# Antibody edits against the POTRA domain of outer envelope protein 80

The target is the POTRA domain of chloroplastic outer envelope protein 80 from Arabidopsis thaliana.

Target sequence: AEVNNISIRFLDRKTGEPTKGKTSPETILRQLTTKKGQVYSMLQGKRDVDTVLAMGIMEDVSIIPQPAGDSGKVDLIMNCVER

Starting antibody Fv, with each chain numbered sequentially: VH: EVQLVQSGAEVKKPGESLKISCKGSGYTFRYFSIGWVRQMPGKGLEWMGIIYLENSYTRYSPSFQGQVTISADKSITTAYLQWSSLKASDTAMYYCARALNLPYGPYDYWGQGTLVTVSS VL: DIVMTQTPLSSPVTLGQPASISCRSSQSLEISSRSSALSWLQQRPGQPPRLLIYKASNRASGVPDRFSGSGAGTDFTLKISRVEAEDVGVYYCMQGVQWPATFGGGTKVEIK

Here is the predicted structure of the unmutated complex.
Amino acid sequence: AEVNNISIRFLDRKTGEPTKGKTSPETILRQLTTKKGQVYSMLQGKRDVDTVLAMGIMEDVSIIPQPAGDSGKVDLIMNCVER
Amino acid sequence: EVQLVQSGAEVKKPGESLKISCKGSGYTFRYFSIGWVRQMPGKGLEWMGIIYLENSYTRYSPSFQGQVTISADKSITTAYLQWSSLKASDTAMYYCARALNLPYGPYDYWGQGTLVTVSS
Amino acid sequence: DIVMTQTPLSSPVTLGQPASISCRSSQSLEISSRSSALSWLQQRPGQPPRLLIYKASNRASGVPDRFSGSGAGTDFTLKISRVEAEDVGVYYCMQGVQWPATFGGGTKVEIK
Repeated sequence: AEVNNISIRFLDRKTGEPTKGKTSPETILRQLTTKKGQVYSMLQGKRDVDTVLAMGIMEDVSIIPQPAGDSGKVDLIMNCVER
Repeated sequence: EVQLVQSGAEVKKPGESLKISCKGSGYTFRYFSIGWVRQMPGKGLEWMGIIYLENSYTRYSPSFQGQVTISADKSITTAYLQWSSLKASDTAMYYCARALNLPYGPYDYWGQGTLVTVSS
Repeated sequence: DIVMTQTPLSSPVTLGQPASISCRSSQSLEISSRSSALSWLQQRPGQPPRLLIYKASNRASGVPDRFSGSGAGTDFTLKISRVEAEDVGVYYCMQGVQWPATFGGGTKVEIK
């Protein structure tokens, strides 16, 4: 599926709920090889997760692909738990 | 305390409709997805589908697509599983569960289950 | 669909002895170089399922440390170091990475 949107979400370690976060989302987004308009690849997503983890400021990182309505595209949410 | 509380057991006849509920509390409902899981008597777990509460989008297992409707009412923090015409083969325990951090699970909190019995 | 294959189907165990349950996925469940998205659930008789382990080795809140998970890629193991009476039930592995989510067939742990 084609990537429609990529967003960064910071999660509370204990509750899993969204928090504000200390890191600018743009700093994280610039590290990613996956871009809007590309066909999403799980392998590329795994590499992107590893790249963000290598920044050394995250305890956990994951990507959640979700359908982008009925478009046939996917929205990607990168969940980040900061140190 | 995170809780998922399901509606009570149902005894129905084939051809009747049914809507069972799953009410979440103790957390911000719209940030988490709700999945539905069927367990037929004496059998294992079967994933039925999931609703993404931020955008109300649903995805179904191929086995359940067109067989049930998953929906939610965010104003009362409740998800639903619905049949328009029950069959005897729908007799099972139905669980709702809150998805953790992956698209289709895993599930960190589970409802107590709703037993649906369909017989003539 | 990702097929999840559990062995054994039944594991009778003497109280206080270890139990080991295997799960194999038909496709890799790696989500990073350091983690695989395999979960383990416990279902005690008459109860709903309960999350035991997520990301192959992380214990969920309130899960005793006698439960441990290991493995990566396609091969995973759940171990109970010393089985207690309350551990009787059916254990399921599960993946929620790819649509549709799928469960293993279950392993019944019982006291012999």

All structures and outcomes here are computed predictions, and none was measured in an experiment.

## CDR-H2 and the neighbouring loops

Trial 1 combines heavy Y57R, heavy P103G and light Q98W, and the modelled interaction gets stronger. Light Q98 rests against target M42, whereas the broad tryptophan ring also covers target Y40 and P65. Both heavy edits loosen packing: R57 only grazes target P67 and G69, and G103 keeps little of the proline's hold on target I64 and P65. Nearby, heavy Y31 meets target E17, and heavy N101 and Y104 gain hydrogen bonds to target N79 and P65, respectively. No edit can be credited alone, and all three enter the reference, the best design so far.

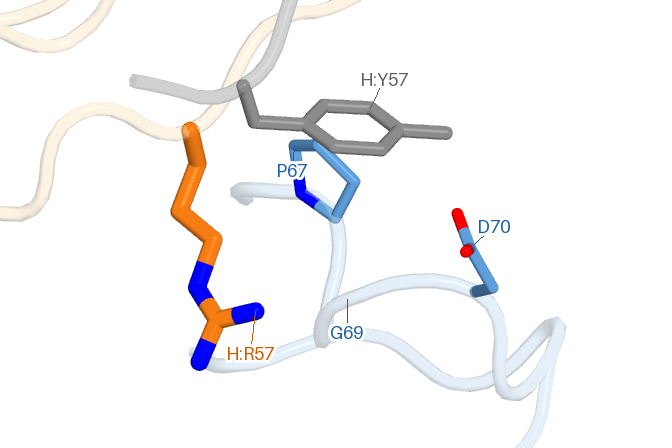
Heavy Y57R beside target P67, G69 and D70, with the old side chain gray, the new one orange and target residues blue. These views use one predicted model apiece and draw its polar contacts as dashes; the description keeps to bonds found in a majority of the models.

In trial 2, heavy Y52N with heavy N55S is expected to reduce affinity. The heavy Y52 ring lies against target Q66, which heavy N55 also brushes, and neither smaller replacement stays in contact. The salt bridge from heavy E54 to target R9 and the packing of heavy R59 on target P67 also go, suggesting that the wider loop is unsettled.

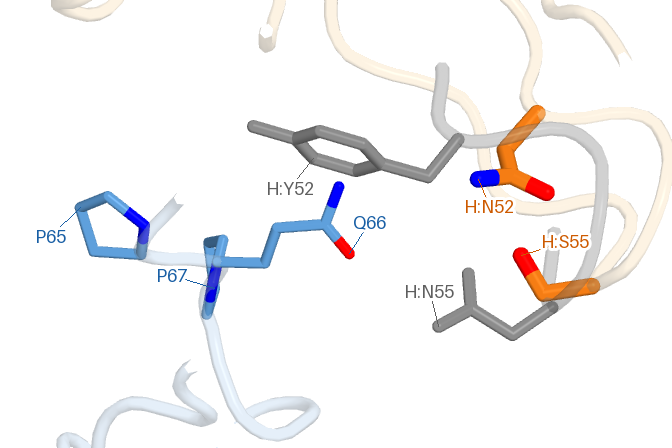
Heavy Y52N and N55S with target P65, Q66 and P67.

## The light-chain loops and heavy position 102

Trial 3 makes heavy L102W, light S32N and light S33G, and the modelled interaction gets much weaker. In the reference, heavy L102 and light S32 only skim the target, while light S33 hydrogen-bonds to target D50 through both backbone and side chain. Glycine removes that hydroxyl, but the variant cannot be placed reliably on the target, so the cause remains uncertain.

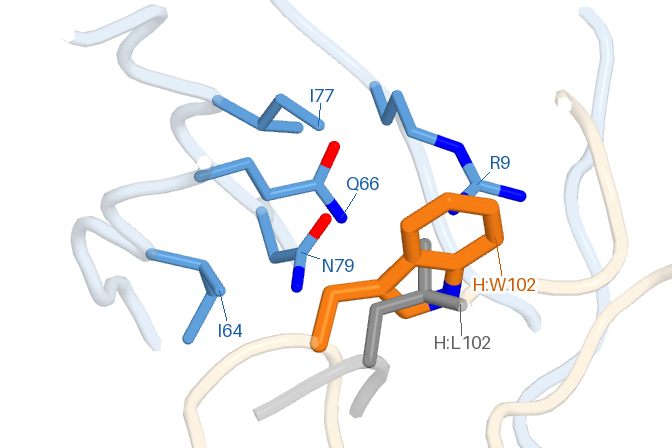
Heavy L102W, laid onto the reference pose, with target R9, I64, Q66, I77 and N79.

Light E30D, S33K and W98F, in trial 4, are expected to reduce affinity sharply. The shorter light D30 still touches target K46 but loses the salt bridge. Light K33 keeps the backbone bond to target D50 and trades the side-chain bond for packing. Light F98 retains target M42 without reaching Y40 or P65. Lost reach at light 30 and 98 is a plausible explanation.

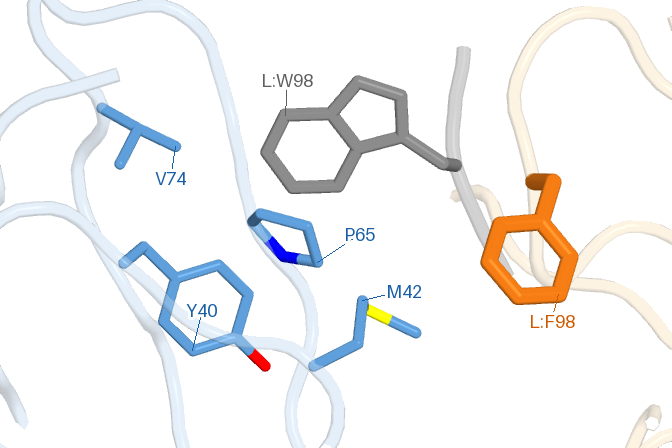
Light W98F with target Y40, M42, P65 and V74.

Trial 5 pairs heavy L102W with light W98L, and the modelled interaction weakens. Heavy W102 packs against target R9, Q66 and I77 and bonds to Q66 through its backbone, far more contact than leucine makes. However, heavy N101 loses its bond to target N79, and light L98 gives up target Y40 and P65. These losses appear to outweigh the new packing.

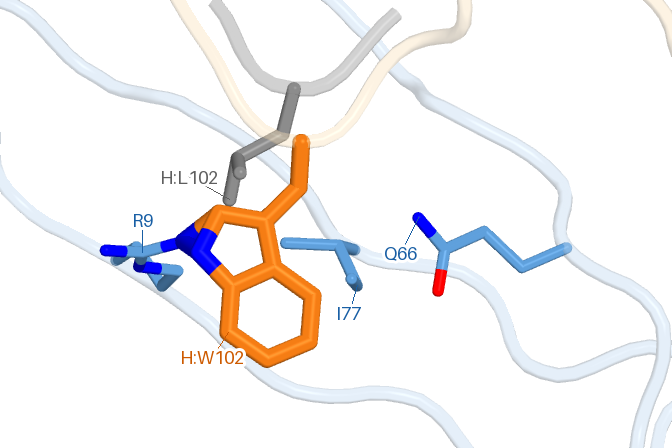
Heavy L102W with target R9, Q66 and I77.

The lone edit of trial 6, light W99Y, makes the modelled interaction far weaker. Light W99 lies across target P65, P67 and V74, a nonpolar patch well suited to a large indole ring. Tyrosine, though also aromatic, holds no lasting contact there. Light W98 comes away from target Y40 and P65 too, so W99 probably helps seat its neighbour.

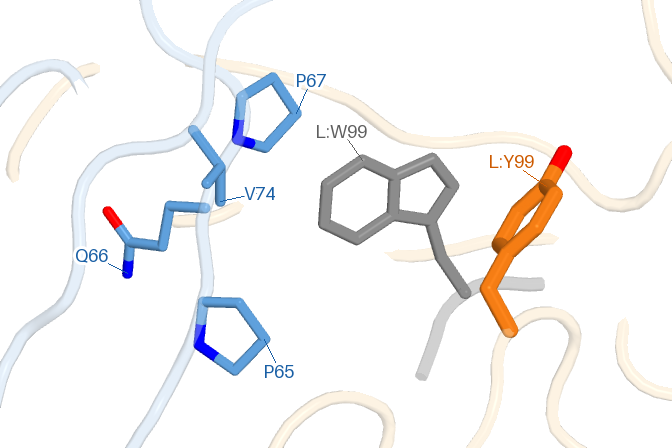
Light W99Y with target P65, Q66, P67 and V74.

Trial 7 introduces heavy L102I and light S33K, which together are expected to enhance affinity. Isoleucine, like leucine, makes only glancing contact around target I64 and Q66. Light K33 preserves the backbone bond to target D50 and packs against it in place of the serine's side-chain bond, while heavy Y104 loses its hydrogen bond to target P65. A positive charge near the aspartate may help, but no salt bridge appears and the contacts do not clearly explain the gain. Both edits join the reference.

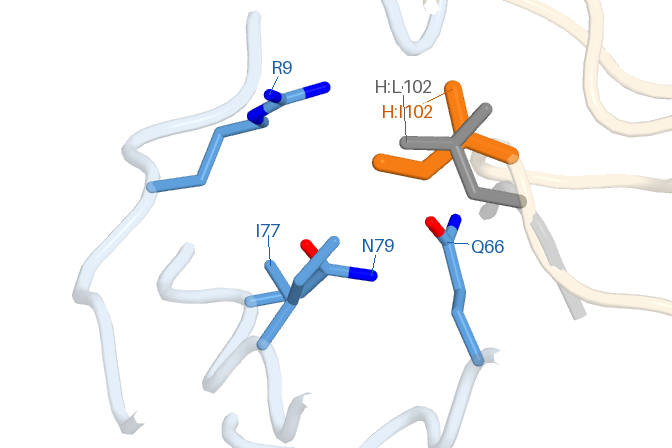
Heavy L102I with target R9, Q66, I77 and N79.

## CDR-H3 and CDR-H1

With heavy A99Y, Y104G and G105F in trial 8, the modelled interaction gets much weaker. Heavy 99 stays clear of the target, heavy G104 leaves target P65, and heavy F105 gains packing on target S62 and I64. Other contacts form nearby, but heavy Y52 loses target P67, and light W98 loses target Y40 and P65. The added rings may shift the binder at the expense of existing packing.

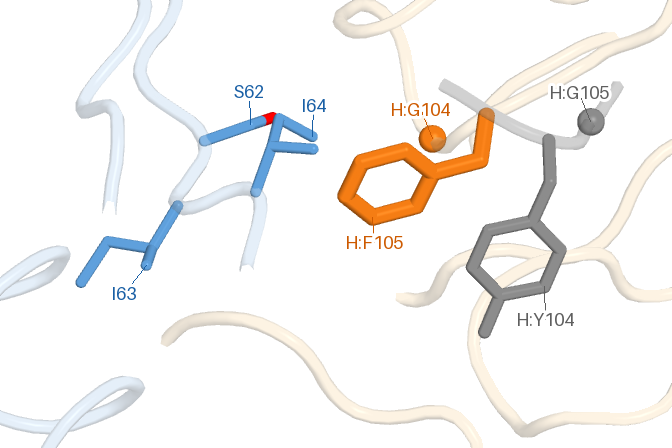
Heavy G105F and Y104G with target S62, I63 and I64, the old binder laid onto the new pose.

Trial 9 tests heavy Y31V alone, and predicted affinity falls steeply. The tyrosine lies against target E17 and P18, and aromatic rings generally pair well with proline. With valine, no dependable binding arrangement emerges, probably because the short, branched side chain cannot cover this loop.

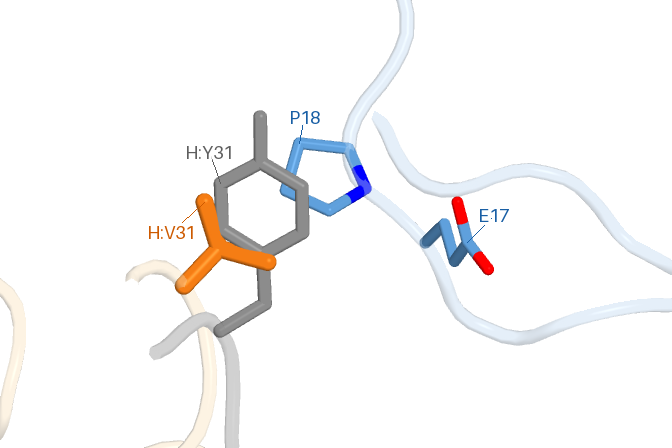
Heavy Y31V with target E17 and P18.

Trial 10 tests heavy Y104G alone, and the modelled interaction gets stronger. The tyrosine's packing on target P65 disappears, and glycine makes no steady contact itself. Instead, heavy F32 settles against target G16, and heavy N101 hydrogen-bonds to that residue's backbone. A smaller, more flexible residue may let the heavy chain fit this target loop better. The edit is carried forward, and its result suggests that the loss in trial 8 involves the accompanying edits.

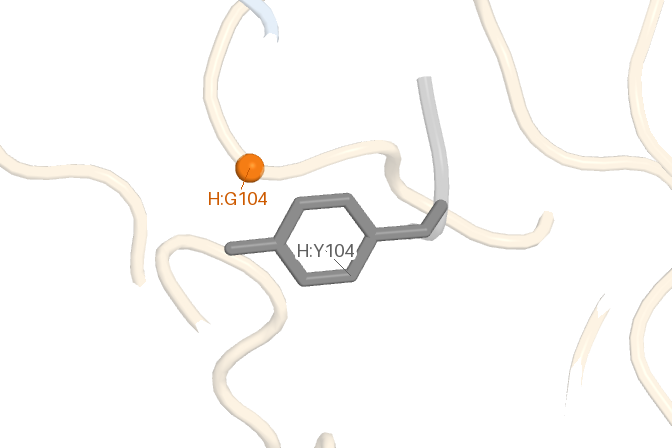
Heavy Y104G, the old binder laid onto the new pose, with no target residue near enough to draw.

In trial 11, heavy Y31W and light S32R are expected to reduce affinity greatly. The first enlarges the ring on target E17 and P18. The second puts a long, positive side chain where serine grazes target K46, V49, D50 and L53. Either could crowd the interface, but the predicted placement is too uncertain to tell.

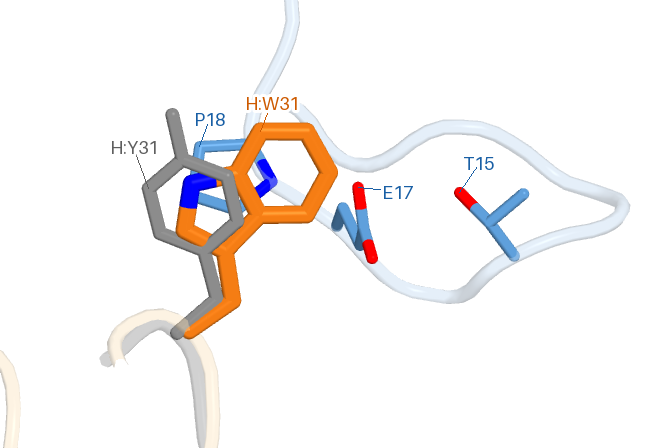
Heavy Y31W, laid onto the reference pose, with target T15, E17 and P18.

Heavy N101P, heavy I102G and light K33I, in trial 12, leave the modelled interaction much weaker. Heavy P101 keeps the backbone bond to target N79 and adds packing on target R9 and P18, but has no side-chain amide to bond with target G16. Heavy G102 remains peripheral, and light I33 still holds target D50. Heavy G103 also loses its bond to target S62, and light W99 its packing on target P65, consistent with proline and glycine reshaping CDR-H3.

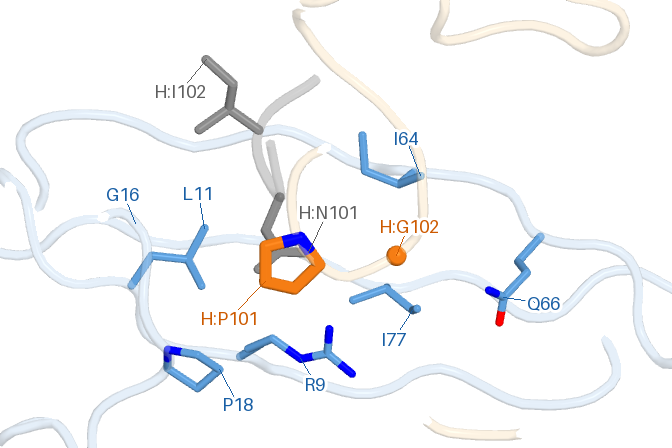
Heavy N101P and I102G with target R9, L11, G16, P18 and I64, the old binder laid onto the new pose.

Trial 13 combines heavy Y31R, heavy G103P and light K33A, and a large drop in affinity is expected. Heavy R31 forms a salt bridge with target E17 but leaves P18, while heavy T28 and F32 lose contacts on the same loop. Heavy P103 packs against target S62 and I64 but forfeits the backbone bond to S62. Light A33 keeps its bond to target D50. The new charge pair apparently cannot repay these losses.

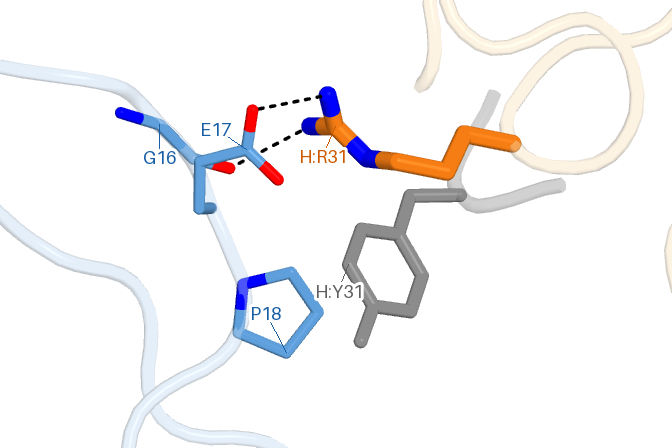
Heavy Y31R with target G16, E17 and P18.

## CDR-H2 and CDR-H3 on the target strands

Trial 14 makes heavy Y52F, heavy N101T and light Q27S, and the modelled interaction weakens markedly. Heavy F52 preserves the packing on target Q66 and P67, although heavy N55 and R57 lose their hydrogen bonds there. Heavy T101 touches target I64 in place of L11, G16 and N79, and light S27 gives up only a faint contact with target M42. The heavy edits seem the likelier cause, but neither is isolated.

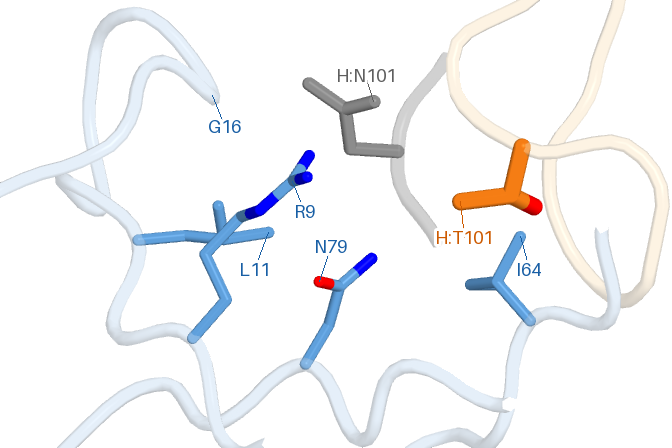
Heavy N101T with target R9, L11, G16, I64 and N79.

In trial 15, heavy Y52L with heavy I102G is expected to reduce affinity severely. The edits remove the ring on target Q66 and P67 and a branched side chain that skims target D60, S62 and I64. Lost packing and a looser CDR-H3 could both matter, though there is no trustworthy model of this complex to check.

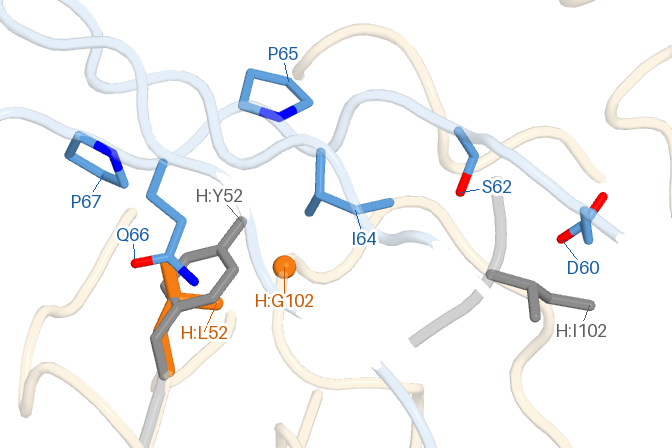
Heavy I102G and Y52L, laid onto the reference pose, with target D60, S62 and I64 to P67.

Trial 16 makes heavy N101Q alone, and the modelled interaction gets weaker. Glutamine keeps the backbone bond to target N79 but loses the bond to target G16 and the packing on target L11, which heavy I102 takes over. The extra methylene probably carries the amide out of position.

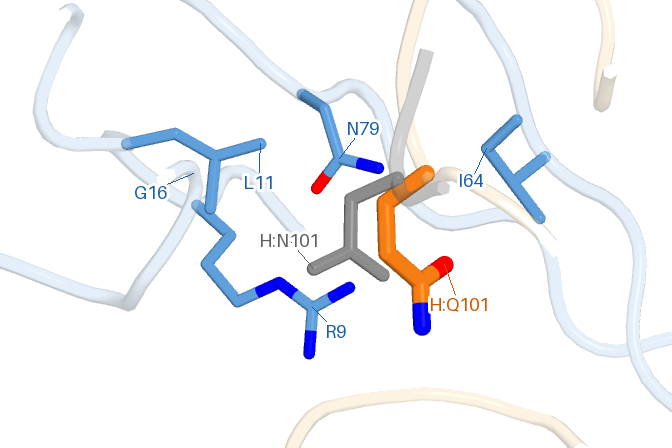
Heavy N101Q with target R9, L11, G16, I64 and N79.

## The whole interface

The best design overall comes from trial 10, and its modelled interaction is far stronger than that of the starting design. It carries heavy Y57R, L102I, P103G and Y104G, with light S33K and Q98W.

Final sequence: VH: EVQLVQSGAEVKKPGESLKISCKGSGYTFRYFSIGWVRQMPGKGLEWMGIIYLENSRTRYSPSFQGQVTISADKSITTAYLQWSSLKASDTAMYYCARALNIGGGPYDYWGQGTLVTVSS VL: DIVMTQTPLSSPVTLGQPASISCRSSQSLEISKRSSALSWLQQRPGQPPRLLIYKASNRASGVPDRFSGSGAGTDFTLKISRVEAEDVGVYYCMQGVWWPATFGGGTKVEIK

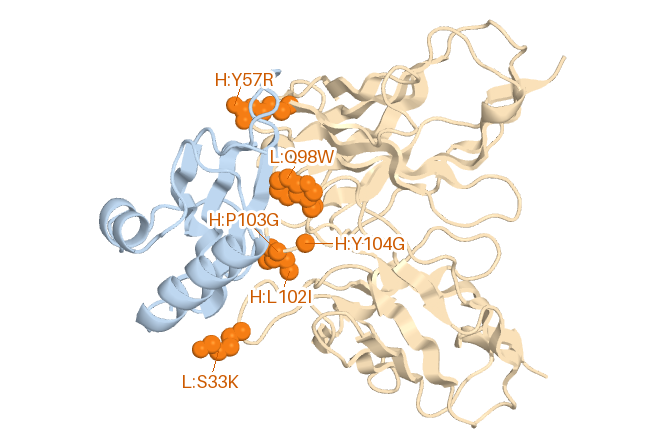
The final complex, with the target pale blue, the binder pale orange and side chains that differ from the start as orange spheres.

The predictions favor aromatic rings over the target's prolines: tryptophans at light 98 and 99 across target Y40, M42, P65, P67 and V74, tyrosine at heavy 31 on target E17 and P18, and tyrosine at heavy 52 on target Q66 and P67. Single edits support light W99 and heavy Y31, while the other two rest on combined edits. In CDR-H3, they favor asparagine at heavy 101, spanning target L11, G16 and N79, and glycine at heavy 104, with isoleucine and glycine between them.

Polar contacts complete the modelled interface. Heavy E54, heavy R57 and light K55 form salt bridges with target R9, D75 and D60, respectively. Heavy T28 bonds to target E17, and the backbone of light 33 to target D50.

The predictions disfavor shrinking the contact rings, replacing heavy N101, and the tested combinations that add bulky rings to CDR-H3. Even conservative swaps can lower predicted affinity, and a new contact is best weighed against what the neighbouring residues lose.